A methionine on one strand, with a tryptophan nearby and an arginine next in the chain, marks this site on the MmcQ/YjbR family DNA-binding protein from Phenylobacterium sp. The binder is a helical miniprotein of 82 residues. All structures and effects described here are model predictions, and none has been checked by experiment.

Target sequence: MTSPPPAAVPQASALRAAIQAMPGAGGSPLALPSARGVTLWKVMGRMFAIQTDAPKNQSVILKCDPHLAEILKQQYAGVGHRSHLDRRFWISVTLDADVPLAETQRLVAHSYDLVRAGLTRKQKAELEALAT

Starting binder sequence: MEELLDELEREAGDGPAAALVSFVAHLAREKIEDYRSARASGDEREAERHYRDAREKAEKLIRWTSRRDPERGAEFRRQLNQ

Folding the sequences together gives this model.
């Protein structure tokens, strides 16, 4: 007996839905033919996720606590880094692989929370106003 | 540095790496904003750290440009080092 349907919603769709429910979160697709399927997710103008949803590349790049990032890279084959990003603070998560959906959703929330914590008091207050 | 980042993004155009270039340039701009904020509050150590982070990102974009167009990459490096 499987709890979720065998044709479970791809993690990319589940993550977009979760992000869209986060206060002040918004996405901008890159309007380039070579960047189809790439969404930059931001809160108050600060990027917290880059999602690639393309035929051979289903992944998300997230901000992460450096200690947690090291643990995750050892625990999951689907957690790594991208060569042009600071490997201490940014991880890549391959979707629909060995990282469970619940863990991936938690990591997206973690990234959002890290970026939100770094906003100014004025930005945080504006964000709270939007959430009401 | 912001003008340099704008030029680096334009140089990438809509080529195969444009999305990653745009992402890295956006992160560099965030560090420039952090630098300005730290300077305004008098935190010189934090400001220097943020500026170094922004510069590191710009250097990565320049190296990427240099692999495709060495002459153009050298121009950007000279601009960065002004």
């Amino acid at each position: 007996m499987t709890s979720p349907p065998p044709a479970a919603v791809p993690q990319a769709s589940a993550l977009r839905a979760a992000i869209q429910a986060m206060p002040g979160a918004g996405g901008s697709p890159l309007a380039l033919p070579s960047a189809r399927g790439v969404t930059l997710w931001k809160v108050m103008g600060r990027m917290f996720a880059i999602q690639t949803d393309a035929p051979k590349n289903q992944s998300v790049i997230l901000k992460c606590d450096p200690h947690l990032a090291e643990i995750l890279k050892q625990q999951y084959a689907g957690v790594g880094h991208r060569s042009h990003l600071d490997r201490r603070f940014w991880i890549s998560v391959t979707l629909d692989a060995d990282v469970p959906l619940a863990e991936t959703q938690r990591l997206v929330a973690h990234s959002y929370d890290l970026v939100r914590a770094g906003l100014t008091r004025k930005q945080k207050a504006e964000l709270e106003a939007l959430a009401t | 540095m912001e003008e340099l980042l704008d030029e680096l993004e334009r140089e990438a155009g809509d080529g195969p790496a444009a999305a990653l270039v745009s992402f890295v340039a956006h992160l560099a701009r965030e560090k420039i904003e952090d630098y300005r904020s730290a300077r305004a509050s008098g935190d010189e150590r934090e400001a220097e750290r943020h500026y170094r982070d922004a510069r590191e990102k710009a250097e990565k974009l320049i190296r990427w440009t240099s692999r495709r167009d060495p002459e153009r990459g050298a121009e950007f490096r000279r601009q960065l080092n002004q």

The binder meets the target mainly through its second helix, with further contacts from the preceding loop and the third helix. Each variant is made from, and compared with, the best design so far, called the parent.

The first variant has glutamate in place of Leu27, a second-helix residue that packs against the target's Met47 and Trp90. Once this substitution is adopted, the binder is predicted to hold the target more loosely. No reliable bound arrangement emerges, plausibly because a carboxylate is costly to bury against nonpolar side chains. The parent stays.

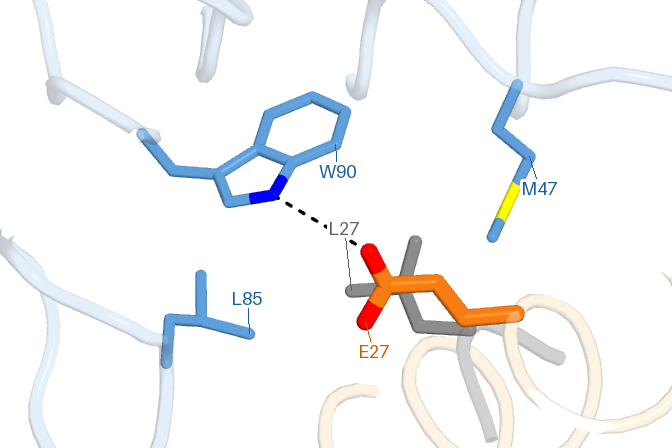
Glutamate in place of Leu27 near the target's Met47, Leu85 and Trp90, with the old side chain gray, the new one orange and target residues blue. In every panel, a dashed line is a polar contact in that particular model; only those that persist from model to model count as bonds in the text.

Earlier in that helix, threonine goes in place of Leu20, which rests on the target's His84. Predicted binding shows a loss relative to the parent, and the variant is dropped. Its placement is uncertain, but threonine, short and a poor helix former, may give up the leucine's packing with nothing in return.

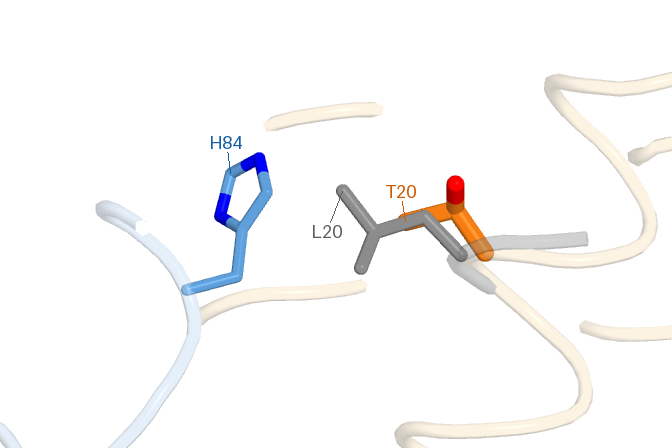
Threonine in place of Leu20 beside the target's His84, laid onto the parent's pose.

Binder Ser22, also in the second helix, only grazes the target's Leu30. Valine in place of Ser22 makes predicted binding stronger. The valine lightly touches the target's Leu30, Leu32 and Leu40, a greasy cluster that probably suits methyl groups better than a hydroxyl. This variant becomes the parent.

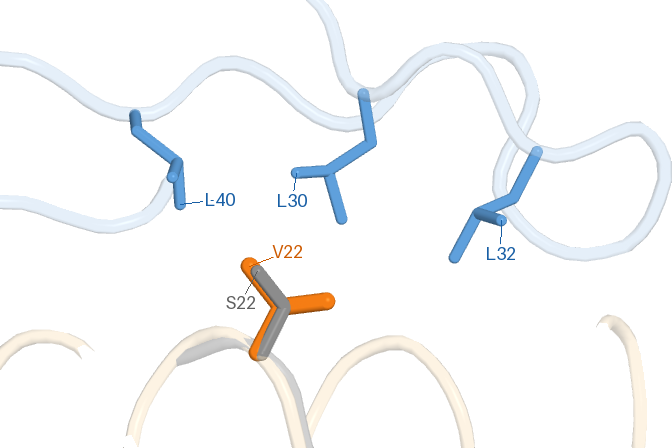
Valine in place of Ser22 with the target's Leu30, Leu32 and Leu40.

The next variant combines glycine in place of Ala18, aspartate in place of Glu30, methionine in place of Lys60 and histidine in place of Trp64. Ala18 brushes the target's Leu32 and Ser34, while Glu30 lies against the target's Arg46 and hydrogen-bonds to its Met47 backbone. From the third helix, Lys60 bonds to the backbone of the target's His84 and Trp64 packs on that residue. Swapped into the parent, the set severely impairs modelled binding and is discarded. No dependable complex results, and no single substitution can be blamed.

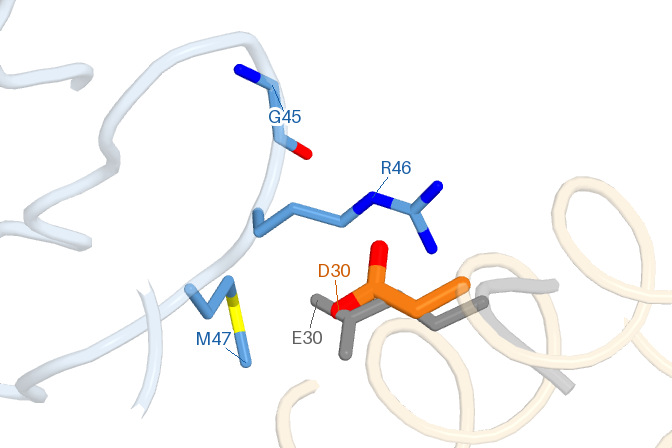
Aspartate in place of Glu30 with the target's Gly45, Arg46 and Met47.

Arginine in place of Glu30 changes only the residue that meets the target's Arg46 and Met47 backbone. On prediction, it seems to hurt binding badly, and it is not kept. The binder finds no convincing position. Arginine cannot accept a backbone hydrogen bond as glutamate can, and the target's Arg46 would likely repel it.

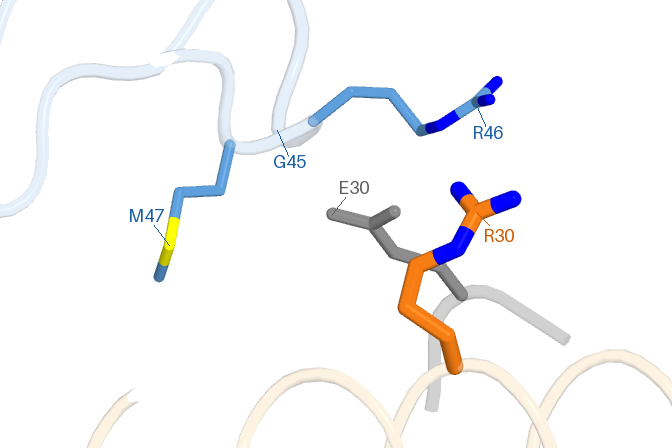
Arginine in place of Glu30 with the target's Gly45, Arg46 and Met47.

Methionine in place of Leu27 puts a flexible, unbranched chain against the target's Met47 and Trp90. With it, the binder is expected to bind more loosely, so leucine stays. The new residue still packs on the target's Trp90 but no longer on its Met47, suggesting that leucine's branched shape matters as well as its hydrophobicity.

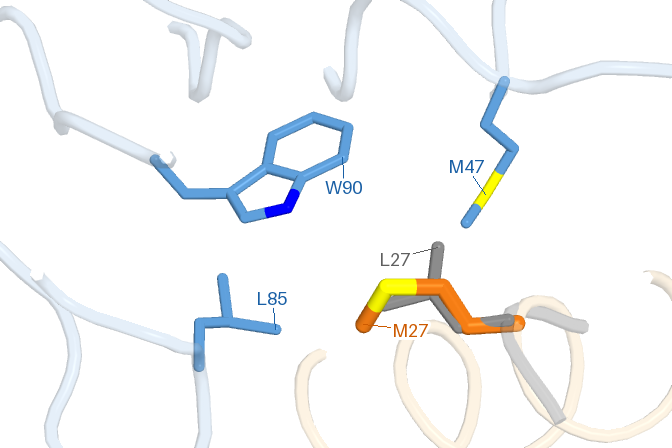
Methionine in place of Leu27 with the target's Met47, Leu85 and Trp90.

Alanine in place of Glu30 trims the side chain that reaches the target's Arg46 and Met47 to a methyl group. The computed result is a large loss of binding, with no trustworthy pose, and the parent stands. Since alanine is uncharged and comfortable in helices, the missing glutamate contacts are the likely cause.

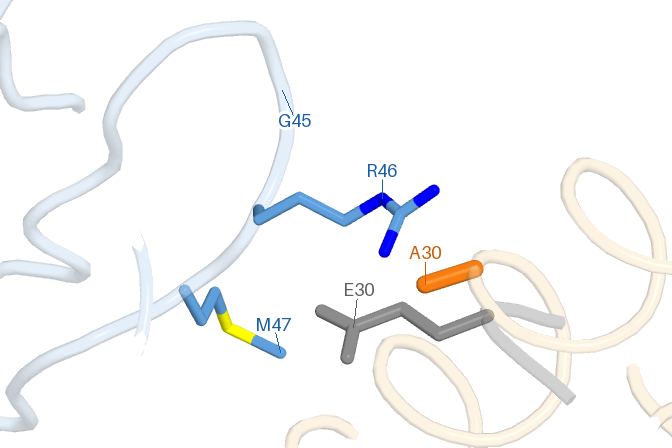
Alanine in place of Glu30 with the target's Gly45, Arg46 and Met47.

Tryptophan in place of Leu27 brings a much larger group to the target's Met47 and Trp90. It makes predicted binding weaker and is not kept. The ring packs on the target's Met47 but not its Trp90. Binder Leu20 picks up the target's Leu85, while binder Asp14 leaves the target's Leu32 and binder Glu33 loses a salt bridge to the target's Arg46. The extra bulk may disturb how the helix sits.

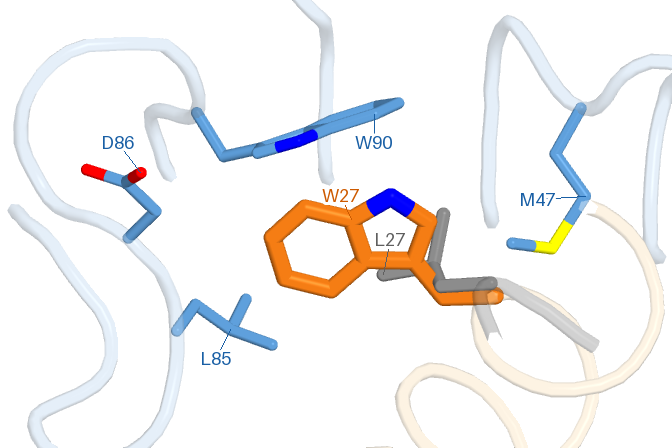
Tryptophan in place of Leu27 with the target's Met47, Leu85, Asp86 and Trp90.

Another variant has asparagine in place of His26, glutamine in place of Glu33, glutamate in place of Asp34 and phenylalanine in place of Trp64. His26 packs on the target's Lys42 and Met47, both acids form salt bridges with its Arg46, and Trp64 leans on its His84. Together the substitutions sharply impair predicted binding and are set aside. The complex is poorly defined. Less negative charge near the target's Arg46 could contribute, but the effects cannot be separated.

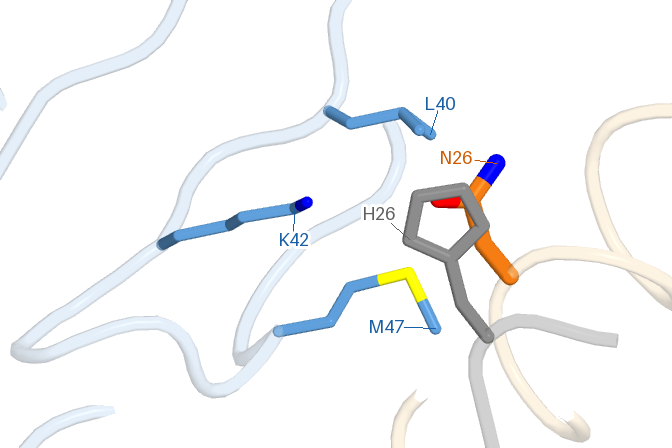
Asparagine in place of His26 with the target's Leu40, Lys42 and Met47.

Tyrosine in place of Phe23 comes with aspartate in place of Glu30, glutamate in place of Asp34 and asparagine in place of Lys60. Phe23 sits among the target's Met47, Ile50, Leu85 and Trp90, Glu30 and Asp34 engage its Arg46, and Glu30 and Lys60 bond to its backbone at Met47 and His84 respectively. The combination seems very harmful to computed binding and is dropped. Without a credible pose, a buried tyrosine hydroxyl and shortened hydrogen-bonding side chains are only possible explanations.

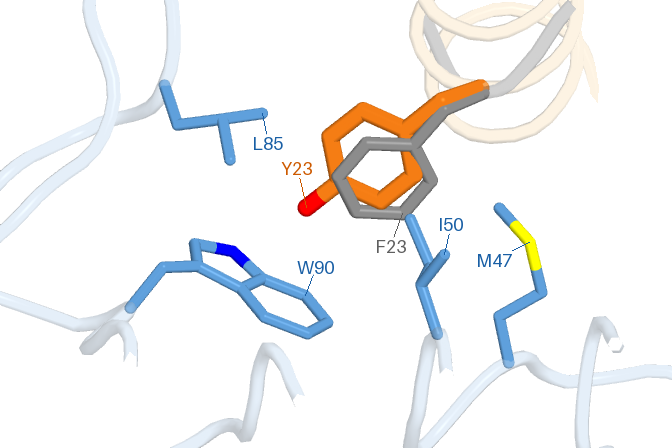
Tyrosine in place of Phe23 with the target's Met47, Ile50, Leu85 and Trp90, laid onto the parent's pose.

Methionine in place of Trp64 alters a third-helix residue lying on the target's His84. Once it is adopted, the binder is predicted to bind more tightly, and this variant becomes the parent. Methionine packs on the same histidine, so the contacts do not explain the gain, though a flexible chain may fit more easily.

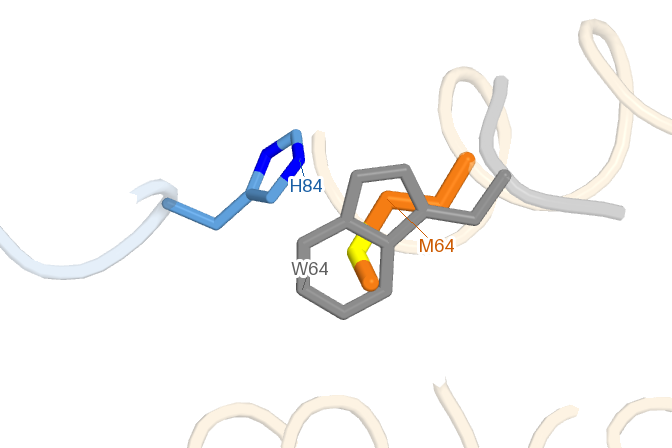
Methionine in place of Trp64 beside the target's His84.

Aspartate in place of Ser41 falls late in the second helix, where the serine has no lasting contact with the target. Predicted binding is about level with the parent, which is retained. The aspartate finds no steady partner either, presumably leaving its charge in solvent.

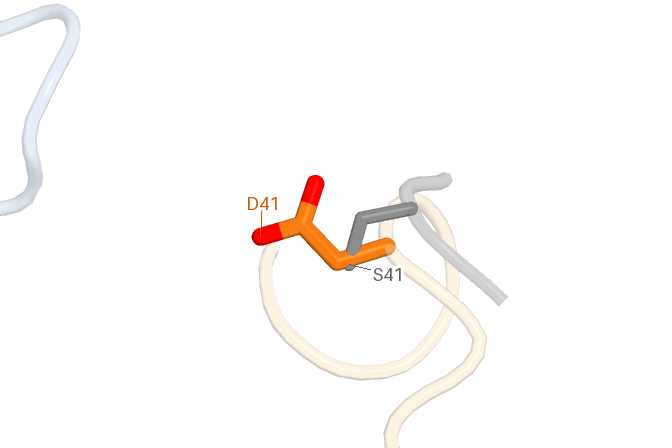
Aspartate in place of Ser41, with no target residue close enough to draw.

Glutamate in place of Leu27 returns in the current parent, where the leucine still meets the target's Met47 and Trp90. It makes modelled binding weaker and is discarded. The glutamate touches the target's Met47 but not its Trp90. Binder Phe23 trades the target's Val38 and Leu40 for its Met47, Leu85 and Trp90, and binder Lys60 loses its bond to the target's His84 backbone. The repacking apparently cannot make up for the leucine.

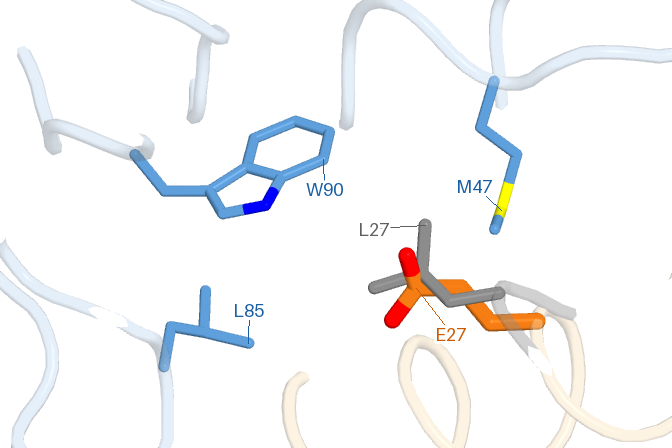
Glutamate in place of Leu27 with the target's Met47, Leu85 and Trp90.

Aspartate in place of Leu20 changes a residue now packed on the target's His84 and Leu85. Swapped into the parent, it boosts predicted binding and is carried forward. The aspartate keeps contact with the target's His84 and forms a salt bridge with its Arg82, which neither leucine nor threonine can do. That pairing seems to outweigh the loss of hydrogen bonds from the backbone of binder Asp14 to the target's Ser34 and from binder Lys60 to the target's His84 backbone.

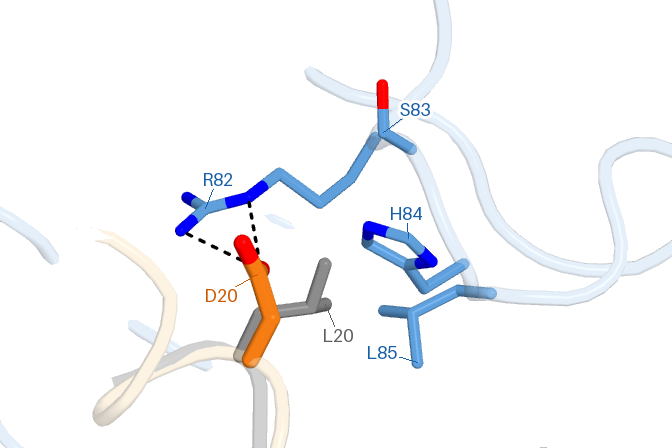
Aspartate in place of Leu20 with the target's Arg82, Ser83, His84 and Leu85.

The following variant has leucine in place of Ala18, serine in place of Ala19, histidine in place of Glu33 and glutamate in place of Asp34. Both alanines skim the target's Leu32, and Ala19 also its Leu30, Ala35 and Arg82. Glu33 lightly touches the target's Arg46, with which Asp34 forms a salt bridge. Predicted binding appears to suffer heavily, and the parent stays. No binding mode is well supported, so crowding at the alanine positions cannot be told apart from disturbed charge pairing.

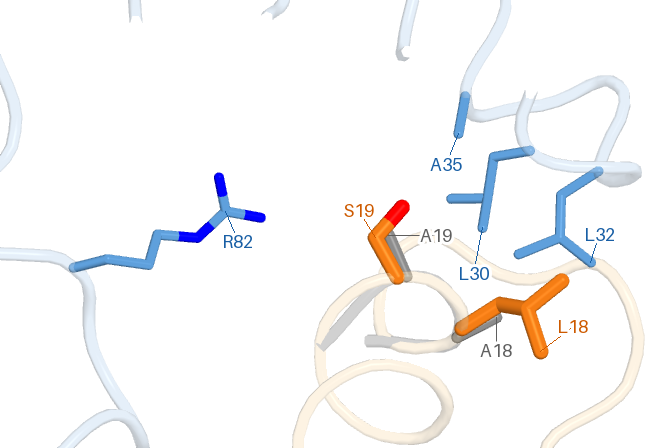
Serine in place of Ala19 and leucine in place of Ala18 with the target's Leu30, Leu32, Ala35 and Arg82, laid onto the parent's pose.

Glycine in place of Glu30 removes the side chain that packs on the target's Arg46 and bonds to its Met47 backbone. The binder is then predicted to bind far more loosely, with no settled pose, and the variant is dropped. As with alanine, the lost contacts are the probable cause, and glycine may also loosen the helix.

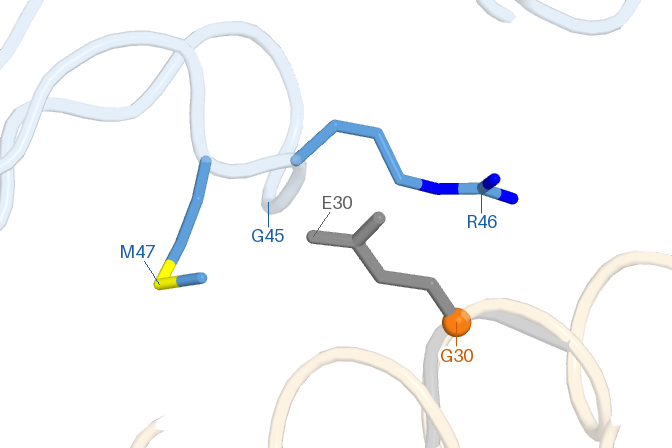
Glycine in place of Glu30 with the target's Gly45, Arg46 and Met47, laid onto the parent's pose.

Histidine in place of Asp14 is combined with tyrosine in place of His26, phenylalanine in place of Leu27 and lysine in place of Glu30. From the loop, Asp14 packs on the target's Pro33 and hydrogen-bonds to its Ser34. His26 bonds to the target's Lys42 and touches its Leu40 and Met47, while Leu27 and Glu30 hold their usual places around the target's Met47. The computed outcome is a large loss of binding, and the parent is kept.

The binder shifts, with Tyr26 and Phe27 on the target's Met47 and Tyr26 bonding to that residue's backbone. Binder His14 only grazes the target's Ser34, binder Lys30 only grazes its Gly45 and Arg46, and binder Phe23 leaves the target's Leu30, Val38 and Leu40 for its Met47. The charge reversal is a suspect, given the arginine result, but is not isolated here.

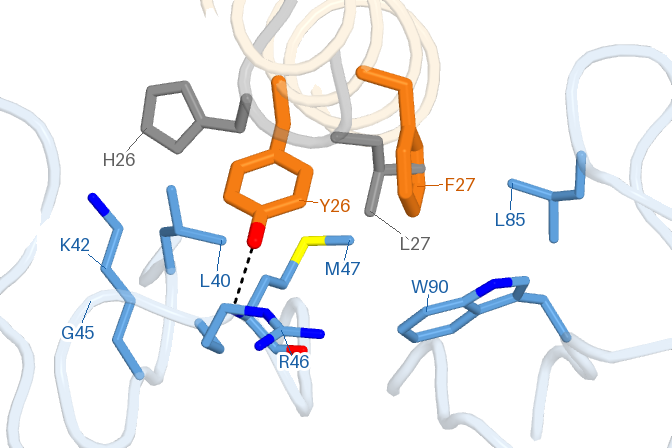
Tyrosine in place of His26 and phenylalanine in place of Leu27 with the target's Leu40, Lys42, Gly45, Arg46, Met47, Leu85 and Trp90.

Glutamate in place of Leu27 is also tested alongside Asp20, in a parent whose leucine still lies on the target's Met47 and Trp90. It makes predicted binding much weaker and is not kept. The binder moves, the glutamate hardly reaches the target's Met47, and binder Asp14 lets go of the target's Pro33 and Ser34. New contacts, including binder Pro16 with the target's Arg82, do not compensate. The nonpolar patch again seems to resist a charge.

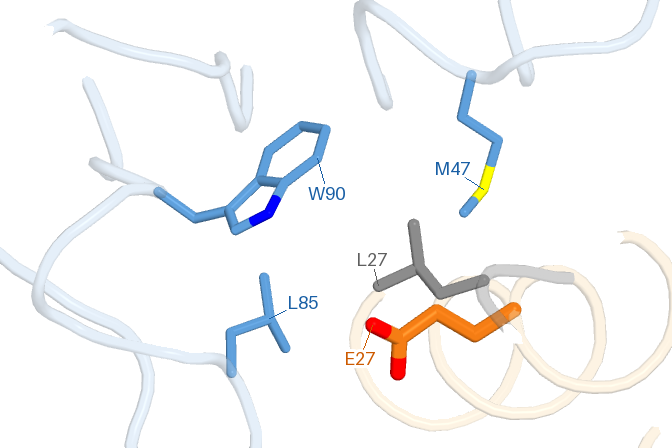
Glutamate in place of Leu27 with the target's Met47, Leu85 and Trp90.

A further variant has glutamate in place of Arg36, glutamate in place of Ala40 and aspartate in place of Ser41 in the second helix, with valine in place of Ala58 in the third. None of the old residues steadily touches the target. Swapped into the parent, the set improves predicted binding and is adopted. Binder Glu40 forms a salt bridge with the target's Lys122 and binder Asp41 with its Arg121, while binder Glu36 and Val58 make no lasting contact. Binder Glu33 gains a hydrogen bond to the target's Gln123, and binder His26 swaps its bond to the target's Lys42 for one to the Gly45 backbone. Aspartate at binder position 41 made little difference alone in an earlier parent, so the gain may need the broader acidic patch, and no one substitution can be credited.

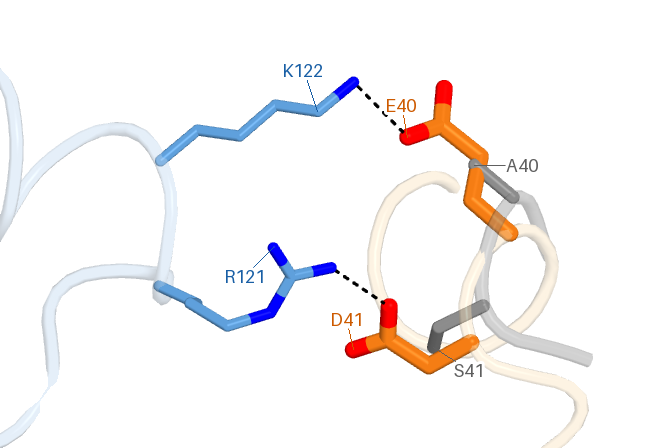
Aspartate in place of Ser41 and glutamate in place of Ala40 with the target's Arg121 and Lys122.

This variant is the best overall, with a confidently modelled interface and predicted binding far better than at the start. It carries Asp20, Val22, Glu36, Glu40, Asp41, Val58 and Met64.

Final binder sequence: MEELLDELEREAGDGPAAADVVFVAHLAREKIEDYESAREDGDEREAERHYRDAREKVEKLIRMTSRRDPERGAEFRRQLNQ

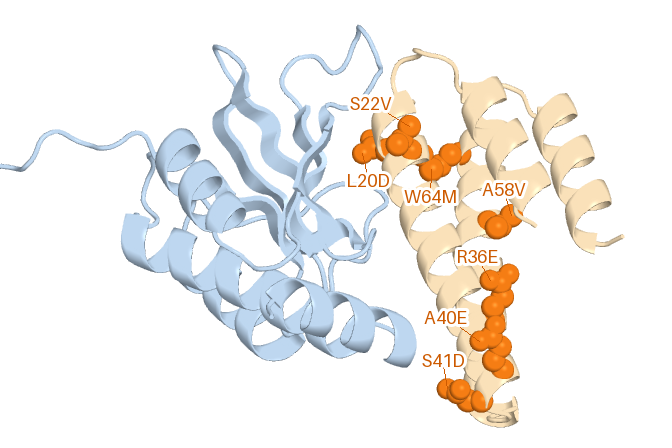
The whole final complex, with the target pale blue, the binder pale orange and side chains that differ from the start as orange spheres.

The predictions favor a helix with a nonpolar center and acids on either side. Binder position 27 is best as leucine, spanning the target's Met47 and Trp90. Binder Phe23 packs on the target's Leu30, Leu40 and Ile50, though it is never varied alone, and a small hydrophobe at binder position 22 suits the target's leucine cluster. Methionine at binder position 64 is preferred to tryptophan against the target's His84.

Binder Glu30 is the most sensitive position tested singly, probably because it both lies on the target's Arg46 and bonds to its Met47 backbone. Aspartate at binder position 20 is favored opposite the target's Arg82. Binder Glu33 and Asp34 pair with the target's Arg46, binder Glu40 and Asp41 with its Lys122 and Arg121, and binder Asp14 holds its Ser34 loop, although their individual worth is unproven. The models argue against charge, bulk or an unbranched chain at binder position 27, against removing or reversing the acid at 30, and against threonine at 20.